# Nanobody edits against a Pyrobaculum aerophilum regulator

The target was a conjectural transcriptional regulator from Pyrobaculum aerophilum, possibly just one domain of it.

Target sequence: MISDVLDRLLRAYRHMLIEKAVSMGLTELQLSALLAAAEGVNTVVKLADRLMVAQPTATDTLLALEKKGFITRHRVGKTTVIKLTEKGVKPSRR

Starting nanobody, numbered sequentially along the chain: QVQLVESGGGLVQAGGSLRLSCAASGYTFSNKNMGWFRQAPGKEREGVAAMVDFFGLRLYADSVKGRFTISRDKGKNTVYLQMDSLKPEDTATYYCAALAIFGGKIEIAQWGQGTQVTVSS

Modelled complex:
């Protein structure tokens, strides 16, 4: 069944997400935001949609990632664009 | 949206090997989570293998574990399914799919067109 494989994948994904987040000193939401940014989700509006959270929550998450050195925020015209730093591109140990 | 195109299917003897490829067309997608699925005549489509690129996470159906390997070339938008020790029961149309992970769930975002694999005894 399609759903059986997807359910097993989701459980494994969440387990690894929790473990990886702890190793990086991040919350699950913060790591999820970092992963979305790595996939090209580079604005607050898009990130909030991807994470299924309110925009203020997405903003707070990005501020935390920025303070920890995983991303930088840059203005391009009226839009603030998110970019990964070297630290954000090279995740810690598996 | 991306368009996914499978290739590498064909006719092979039992015990043989095939390598399926899944390439994006239209435009590039990267760091995408991918799966391989198959559908035999008269059966429902089933999951075969799936991967999350970032974690190096790979999962397999029990029926193919140890024989099939999902992989991706670094920096390319191509995902592979290496199929070794093929059995007649592996005969099916094989599909790749892009997986969307968000909001605590995984969904299929896009299906490929399918490629036929036929394993003769």
């Amino acid at each position: 069944m399609i759903s059986d494989v997807l359910d097993r994948l989701l459980r494994a994904y969440r387990h690894m997400l929790i473990e990886k987040a702890v190793s990086m000193g991040l919350t699950e939401l913060q790591l999820s935001a970092l992963l979305a940014a790595a996939e090209g989700v580079n604005t607050v509006v898009k990130l909030a949609d991807r994470l299924m959270v309110a925009q203020p929550t997405a903003t707070d998450t990005l501020l935390a990632l920025e303070k920890k050195g995983f991303i930088t925020r840059h203005r391009v015209g009226k839009t603030t664009v998110i970019k990964l730093t070297e630290k954000g591109v090279k995740p810690s140990r598996r | 949206q991306v368009q996914l195109v499978e290739s590498g299917g064909g006719l092979v003897q039992a015990g043989g090997s095939l390598r399926l490829s899944c390439a994006a067309s239209g435009y590039t997608f990267s760091n995408k989570n991918m799966g391989w699925f198959r559908q035999a005549p008269g059966k429902e489509r089933e999951g075969v293998a799936a991967m999350v690129d970032f974690f190096g996470l790979r999962l397999y159906a029990d029926s193919v574990k140890g024989r099939f390997t999902i992989s991706r070339d670094k920096g390319k938008n191509t995902v592979y399914l290496q199929m070794d020790s093929l059995k007649p029961e592996d005969t099916a149309t094989y599909y790749c799919a892009a997986l969307a992970i968000f909001g605590g769930k995984i969904e299929i975002a896009q299906w490929g067109q399918g490629t036929q694999v036929t394993v003769s005894s």

All structures and outcomes here were computed, and none was confirmed by experiment.

## CDR2 beside target Leu9

Trial 1 combined p.Ala50Asn and p.Leu59Phe in the binder's CDR2. Ala50 had touched target Leu9, and Leu59 had touched target Arg8 and Leu9. The variant showed a predicted loss in affinity, so the starting design remained the baseline, the best design so far. No reliable binding arrangement emerged. A polar amide beside leucine or a bulky ring could have been responsible.

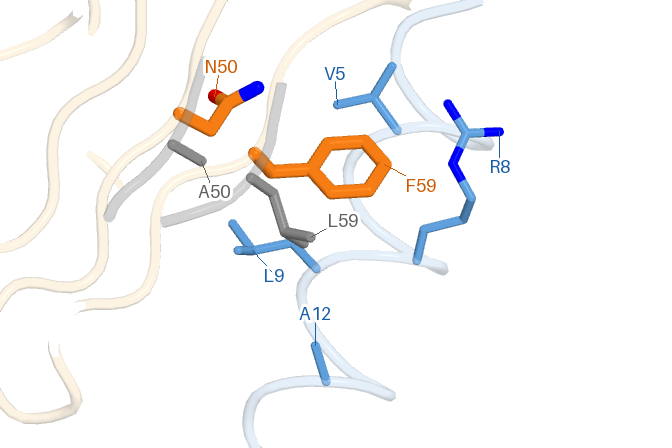
Binder edits p.Ala50Asn and p.Leu59Phe near target Val5, Arg8, Leu9 and Ala12, with old side chains gray, new ones orange and target residues blue. Dashes in these pictures mark polar contacts in a single prediction; a bond that most other predictions lack is treated as absent in the text.

## CDR3 along the target's helices

Trial 2 made p.Ile101Phe in CDR3, where isoleucine had contacted target Tyr13. The predicted binding outlook was positive, and this became the baseline. Phe101 reached target Leu10 as well as Tyr13, suggesting that the ring covered more of this hydrophobic helix face. Hydrogen bonds also appeared from binder Asn33 to target Glu39, and between the backbones of binder Gly103 and target Arg50.

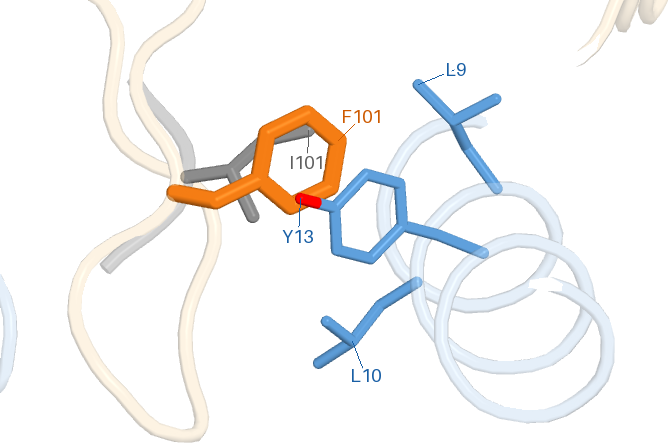
Binder edit p.Ile101Phe with target Leu9, Leu10 and Tyr13.

Trial 3 paired p.Phe102Val with p.Gly104Lys. Phe102 had rested against target Arg50, while Gly104 had only grazed target Leu10 and Arg14. The pair greatly boosted predicted affinity and was carried forward. Val102 touched target Arg50 and Met52, and Lys104 lay against target Arg14 despite their like charges. Binder Gly47 gained a backbone hydrogen bond with target Met1. Better packing may have outweighed the repulsion, but neither edit was tested alone.

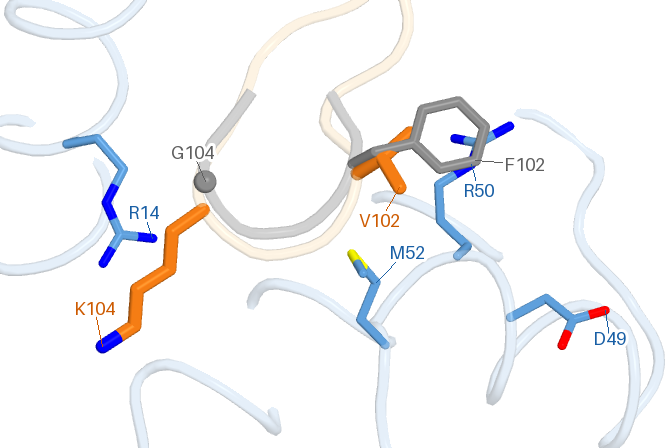
Binder edits p.Phe102Val and p.Gly104Lys with target Arg14, Asp49, Arg50 and Met52.

Trial 4 made p.Phe101Leu, replacing the ring that spanned target Leu10 and Tyr13. The variant showed a large loss in predicted affinity and was dropped. Leu101 touched only Tyr13, as isoleucine had, and binder Lys104 lost its packing against target Arg14. With both aliphatic residues falling short of Leu10, the reach of the aromatic ring probably mattered more than hydrophobicity alone.

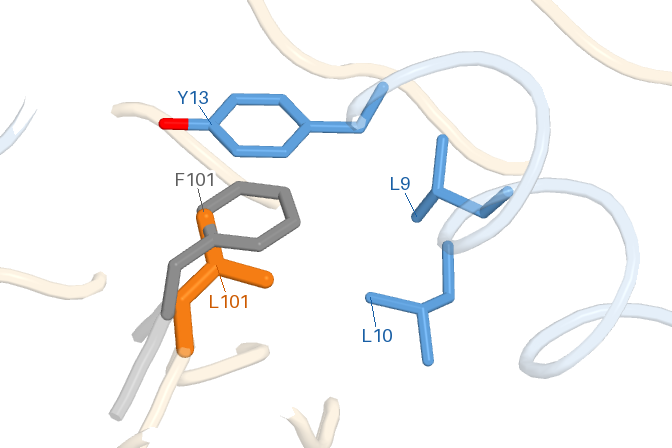
Binder edit p.Phe101Leu with target Leu9, Leu10 and Tyr13.

## CDR2 and the neighboring loops

Trial 5 combined p.Phe55Gly and p.Val102Tyr. In CDR2, Phe55 had nestled among target Tyr13, Met16, Leu17, Lys20 and Leu35, while Val102 had met target Arg50 and Met52. The predicted outlook was strongly negative, and the baseline stood. Gly55 only brushed Met16, and Tyr102 kept Arg50 but lost Met52. Binder Phe54 picked up target Met16 and Leu17, apparently without making up the difference. Emptying a largely hydrophobic site was a plausible cost, though the tyrosine may have contributed.

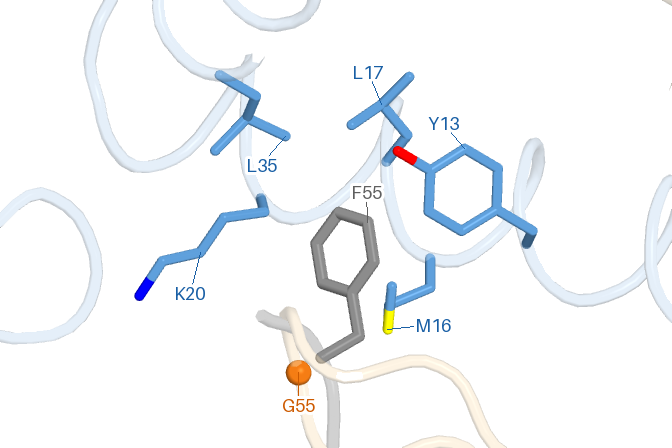
Binder edit p.Phe55Gly with target Tyr13, Met16, Leu17, Lys20 and Leu35.

Trial 6 introduced p.Leu57Glu and p.Gly103Tyr. Leu57 had covered target Leu9, Ala12, Tyr13 and Met16, and Gly103 had made the backbone bond to target Arg50. Together the edits severely compromised predicted affinity and were not kept. The binder shifted, with Glu57 touching target Met16 and forming a salt bridge to target Lys20. Tyr103 met target Glu28, Leu29, Ser32 and Leu51 instead of bonding to Arg50. The new salt bridge probably could not repay the lost contacts.

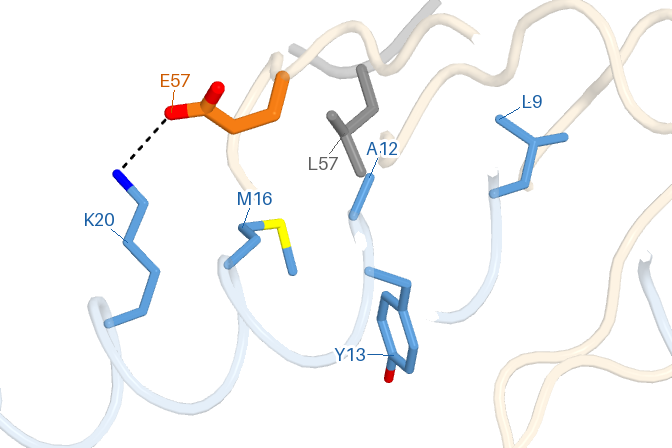
Binder edit p.Leu57Glu with target Leu9, Ala12, Tyr13, Met16 and Lys20.

Trial 7 made p.Ala50Ile and p.Leu59Trp, enlarging the alanine beside target Leu9 and the leucine beside target Arg8 and Leu9. The variant showed a large predicted loss in affinity, leaving the baseline unchanged. Both new residues touched target Leu9 and Tyr13, and Trp59 also reached target Met16. However, the binder moved, its Leu57 left Leu9, and its framework lost contacts with target Met1. The extra bulk may have displaced an already snug fit.

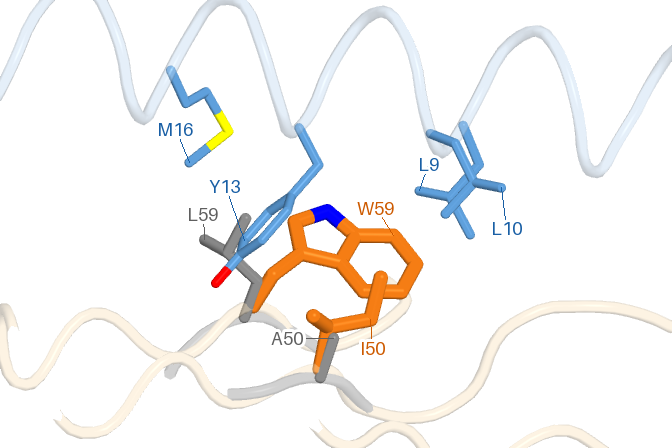
Binder edits p.Ala50Ile and p.Leu59Trp with target Leu9, Leu10, Tyr13 and Met16, the old binder laid onto the new pose.

## The CDR1 and CDR3 edge

Trial 8 paired p.Asn33Gly in CDR1 with p.Gly103His. Asn33 had hydrogen-bonded to target Glu39, and Gly103 to the backbone of target Arg50. The predicted outlook was strongly negative, so neither edit was retained. Gly33 made no lasting contact, and His103 lay against target Glu28, Leu29 and Leu51. Both hydrogen bonds were gone, and binder Phe101 lost target Leu10, which together could explain the decline.

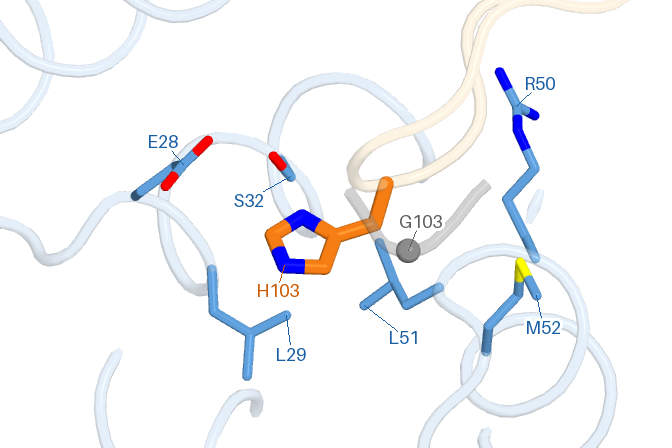
Binder edit p.Gly103His with target Glu28, Leu29, Ser32, Arg50, Leu51 and Met52.

Trial 9 made p.Ile108Met in CDR3, where isoleucine had touched target Leu6. The mutation compromised predicted affinity and was set aside. Met108 still touched Leu6, but binder Gly47, Ala50 and Lys104 lost their bond or packing with target Met1, Leu9 and Arg14, respectively. A branched, less flexible side chain may have steadied the interface better, though the local contact did not explain the result.

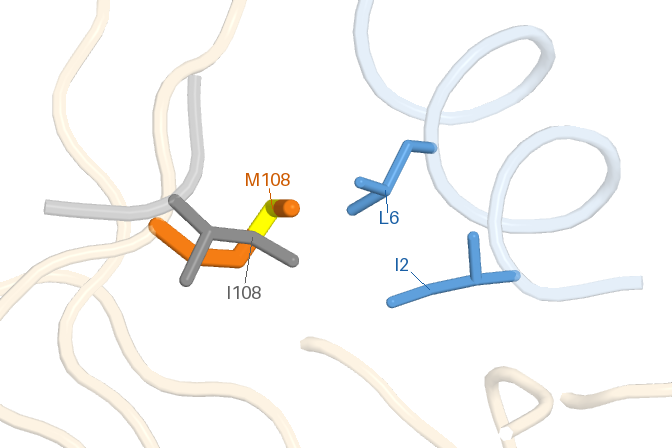
Binder edit p.Ile108Met with target Ile2 and Leu6.

## CDR2 around target Tyr13 and Met16

Trial 10 made p.Phe55Met alone, replacing the ring among target Tyr13, Met16, Leu17, Lys20 and Leu35. The variant showed a large loss in predicted affinity and was discarded. Its position on the target was too uncertain to assign contacts. Methionine is hydrophobic, but presumably it could not substitute for a broad, rigid ring.

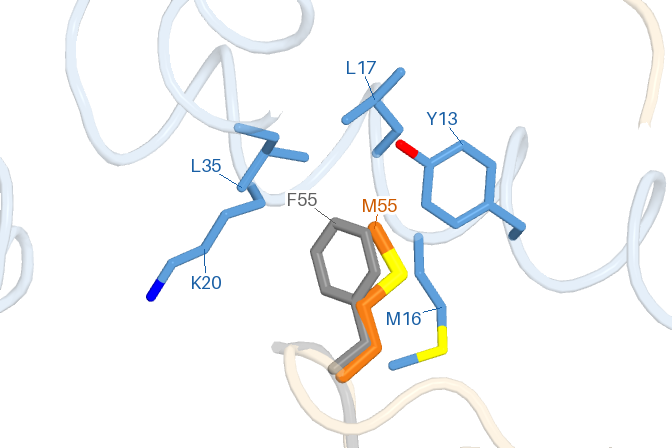
Binder edit p.Phe55Met with target Tyr13, Met16, Leu17, Lys20 and Leu35.

Trial 11 made p.Leu57Gln, changing the leucine over target Leu9, Ala12, Tyr13 and Met16. The predicted outlook was strongly negative, and leucine stayed. Gln57 kept only Ala12 and Met16, while framework contacts with target Met1 and Ile2 were lost. Like glutamate earlier, glutamine gave up Leu9 and Tyr13, suggesting that this patch suited a nonpolar side chain.

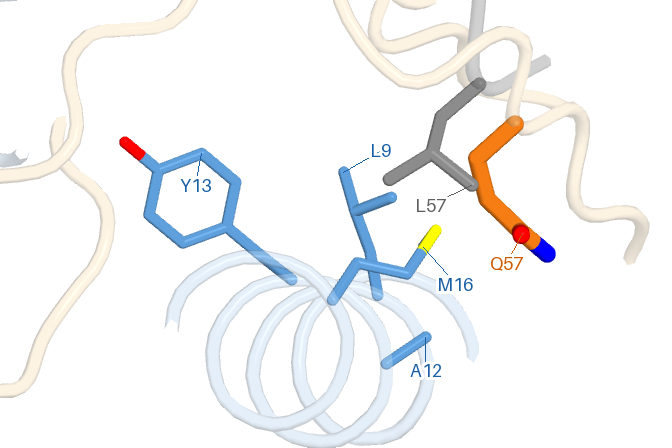
Binder edit p.Leu57Gln with target Leu9, Ala12, Tyr13 and Met16.

Trial 12 combined p.Ala50Tyr and p.Phe55Trp. Ala50 had sat against target Leu9, and Phe55 in the site between target Tyr13 and Leu35. The pair severely compromised predicted affinity and was dropped. No dependable complex was modelled. Either larger ring might have crowded the interface, so the trial gave no verdict on tryptophan alone.

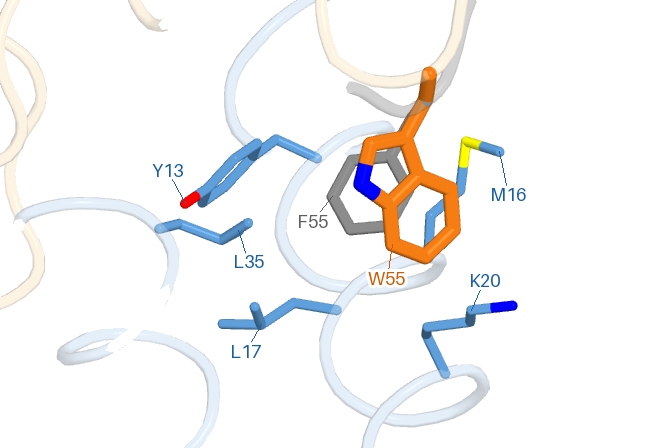
Binder edit p.Phe55Trp with target Tyr13, Met16, Leu17, Lys20 and Leu35, the variant laid onto the earlier design's pose.

## The rim near target Leu35 and Arg50

Trial 13 paired p.Phe54Asn with p.Lys104Arg. In CDR2, Phe54 had contacted target Lys20, Leu35 and Pro91, while Lys104 had lain against target Arg14. The variant showed a large predicted loss in affinity and was not adopted. Asn54 only skimmed target Tyr13 and Leu35. Arg104 kept the like charge near Arg14 without the packing, and binder Asn33 lost its bond to target Glu39. Reduced packing at either edited site could have been responsible.

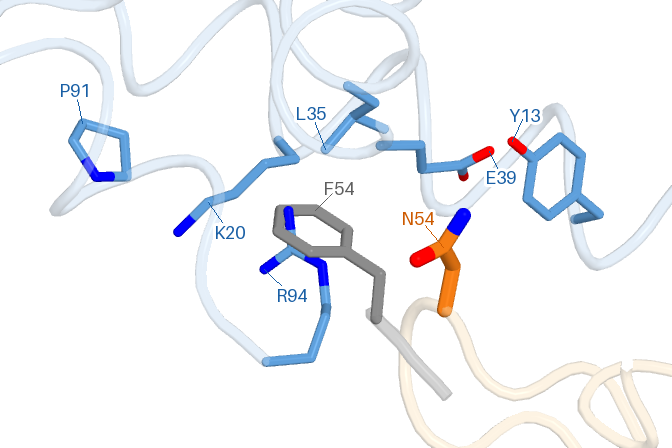
Binder edit p.Phe54Asn with target Tyr13, Lys20, Leu35, Glu39, Pro91 and Arg94.

Trial 14 introduced p.Ser30Asn and p.Gly103Ala. Ser30 in CDR1 had no consistent target contact, while Gly103 had bonded to the backbone of target Arg50. The predicted outlook was strongly negative, and the baseline held. Asn30 just grazed target Glu39. Ala103 preserved the backbone bond and touched target Met52, but binder Val102 lost Met52 and binder Lys104 left target Arg14. Even a methyl group may have disturbed this loop, although the edit was not isolated.

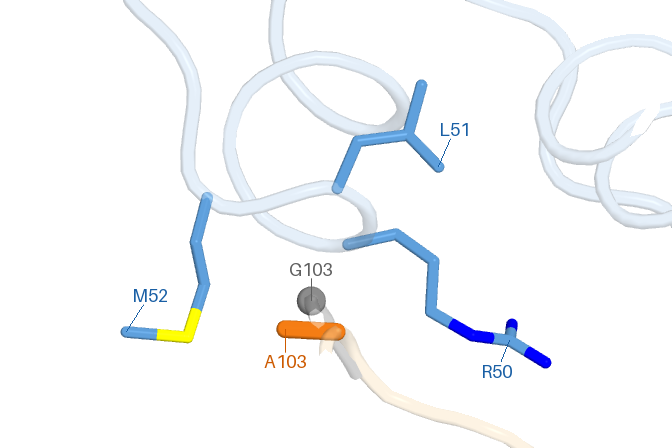
Binder edit p.Gly103Ala with target Arg50, Leu51 and Met52.

Trial 15 combined p.Phe54Tyr and p.Ile106Leu. Phe54 had touched target Lys20, Leu35 and Pro91, and Ile106 in CDR3 had touched target Leu6, Leu9 and Leu10. These edits severely compromised predicted affinity and were left behind. Tyr54 lost Lys20, Leu106 lost Leu6, and binder Gly47 no longer bonded to target Met1. Such modest changes did not fully explain the drop, but exact side-chain shape may have mattered.

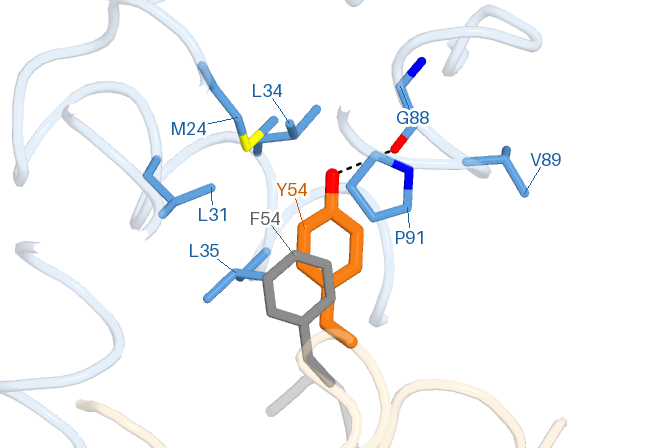
Binder edit p.Phe54Tyr with target Met24, Leu31, Leu34, Leu35, Gly88, Val89 and Pro91.

## The start of CDR3 and the CDR2 tip

Trial 16 made p.Leu99Ile and p.Ala100Asp. Leu99 had contacted target Leu6, while Ala100 had only brushed target Arg50. The variant showed a predicted gain in affinity and became the baseline. Ile99 touched target Leu9 instead, and Asp100 formed a salt bridge with Arg50. Binder Asn31 also gained a hydrogen bond to the backbone of target Ala38. The salt bridge plausibly helped, despite like charges between binder Asp100 and target Glu39 and between binder Lys32 and Arg50. The two edits were not separated.

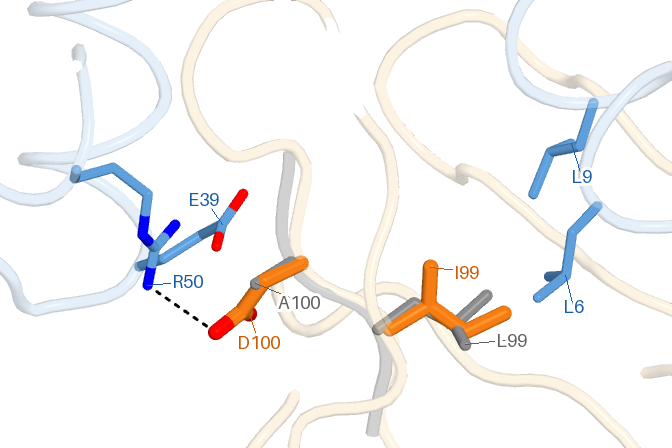
Binder edits p.Leu99Ile and p.Ala100Asp with target Leu6, Leu9, Glu39 and Arg50.

Trial 17 applied p.Phe55Met to this baseline, in which Phe55 still touched target Tyr13, Met16, Leu17, Lys20 and Leu35. The predicted outlook was strongly negative, and phenylalanine stayed. Met55 retained only Leu17 and Leu35, and the salt bridge from binder Asp100 to target Arg50 disappeared. The ring probably helped position the binder well beyond its own site.

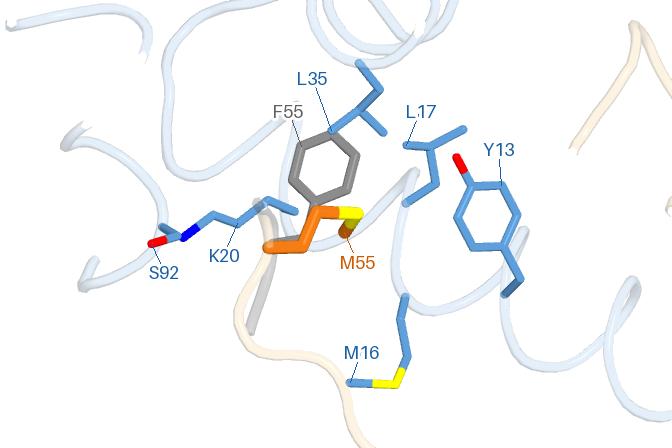
Binder edit p.Phe55Met with target Tyr13, Met16, Leu17, Lys20, Leu35 and Ser92, the old binder laid onto the new pose.

## The interface as a whole

The best design came from trial 16 and carried p.Leu99Ile, p.Ala100Asp, p.Ile101Phe, p.Phe102Val and p.Gly104Lys, all in CDR3. Its interface was confidently modelled, and it was predicted to bind far better than the starting nanobody.

Final sequence: QVQLVESGGGLVQAGGSLRLSCAASGYTFSNKNMGWFRQAPGKEREGVAAMVDFFGLRLYADSVKGRFTISRDKGKNTVYLQMDSLKPEDTATYYCAAIDFVGKKIEIAQWGQGTQVTVSS

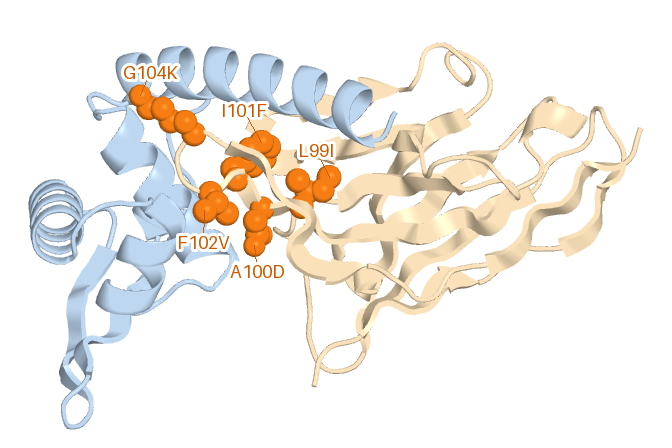
The final complex, with the target pale blue, the binder pale orange and side chains differing from the start as orange spheres.

The predictions favored closely fitted nonpolar side chains along the target helix from Ile2 to Lys20. Single edits gave the clearest support to binder Phe55 between target Tyr13 and Leu35, Phe101 across target Leu10 and Tyr13, Leu57 over target Leu9 and Met16, and Ile108 against target Leu6.

Paired edits, with less certainty, favored keeping the binder's small Ala50, aromatic Phe54 and branched Leu59, Ile99 and Ile106. At the rim, they favored an acidic binder residue at 100 facing target Arg50, compact Val102, unencumbered Gly103, Lys104 beside target Arg14, and Asn33 bonding to target Glu39.

The changes to avoid, by these predictions, were polar residues at binder position 57, loss of the rings at 55 or 101, and probably added bulk at 50, 59 or 103. New contacts generally did not help when they displaced the existing fit.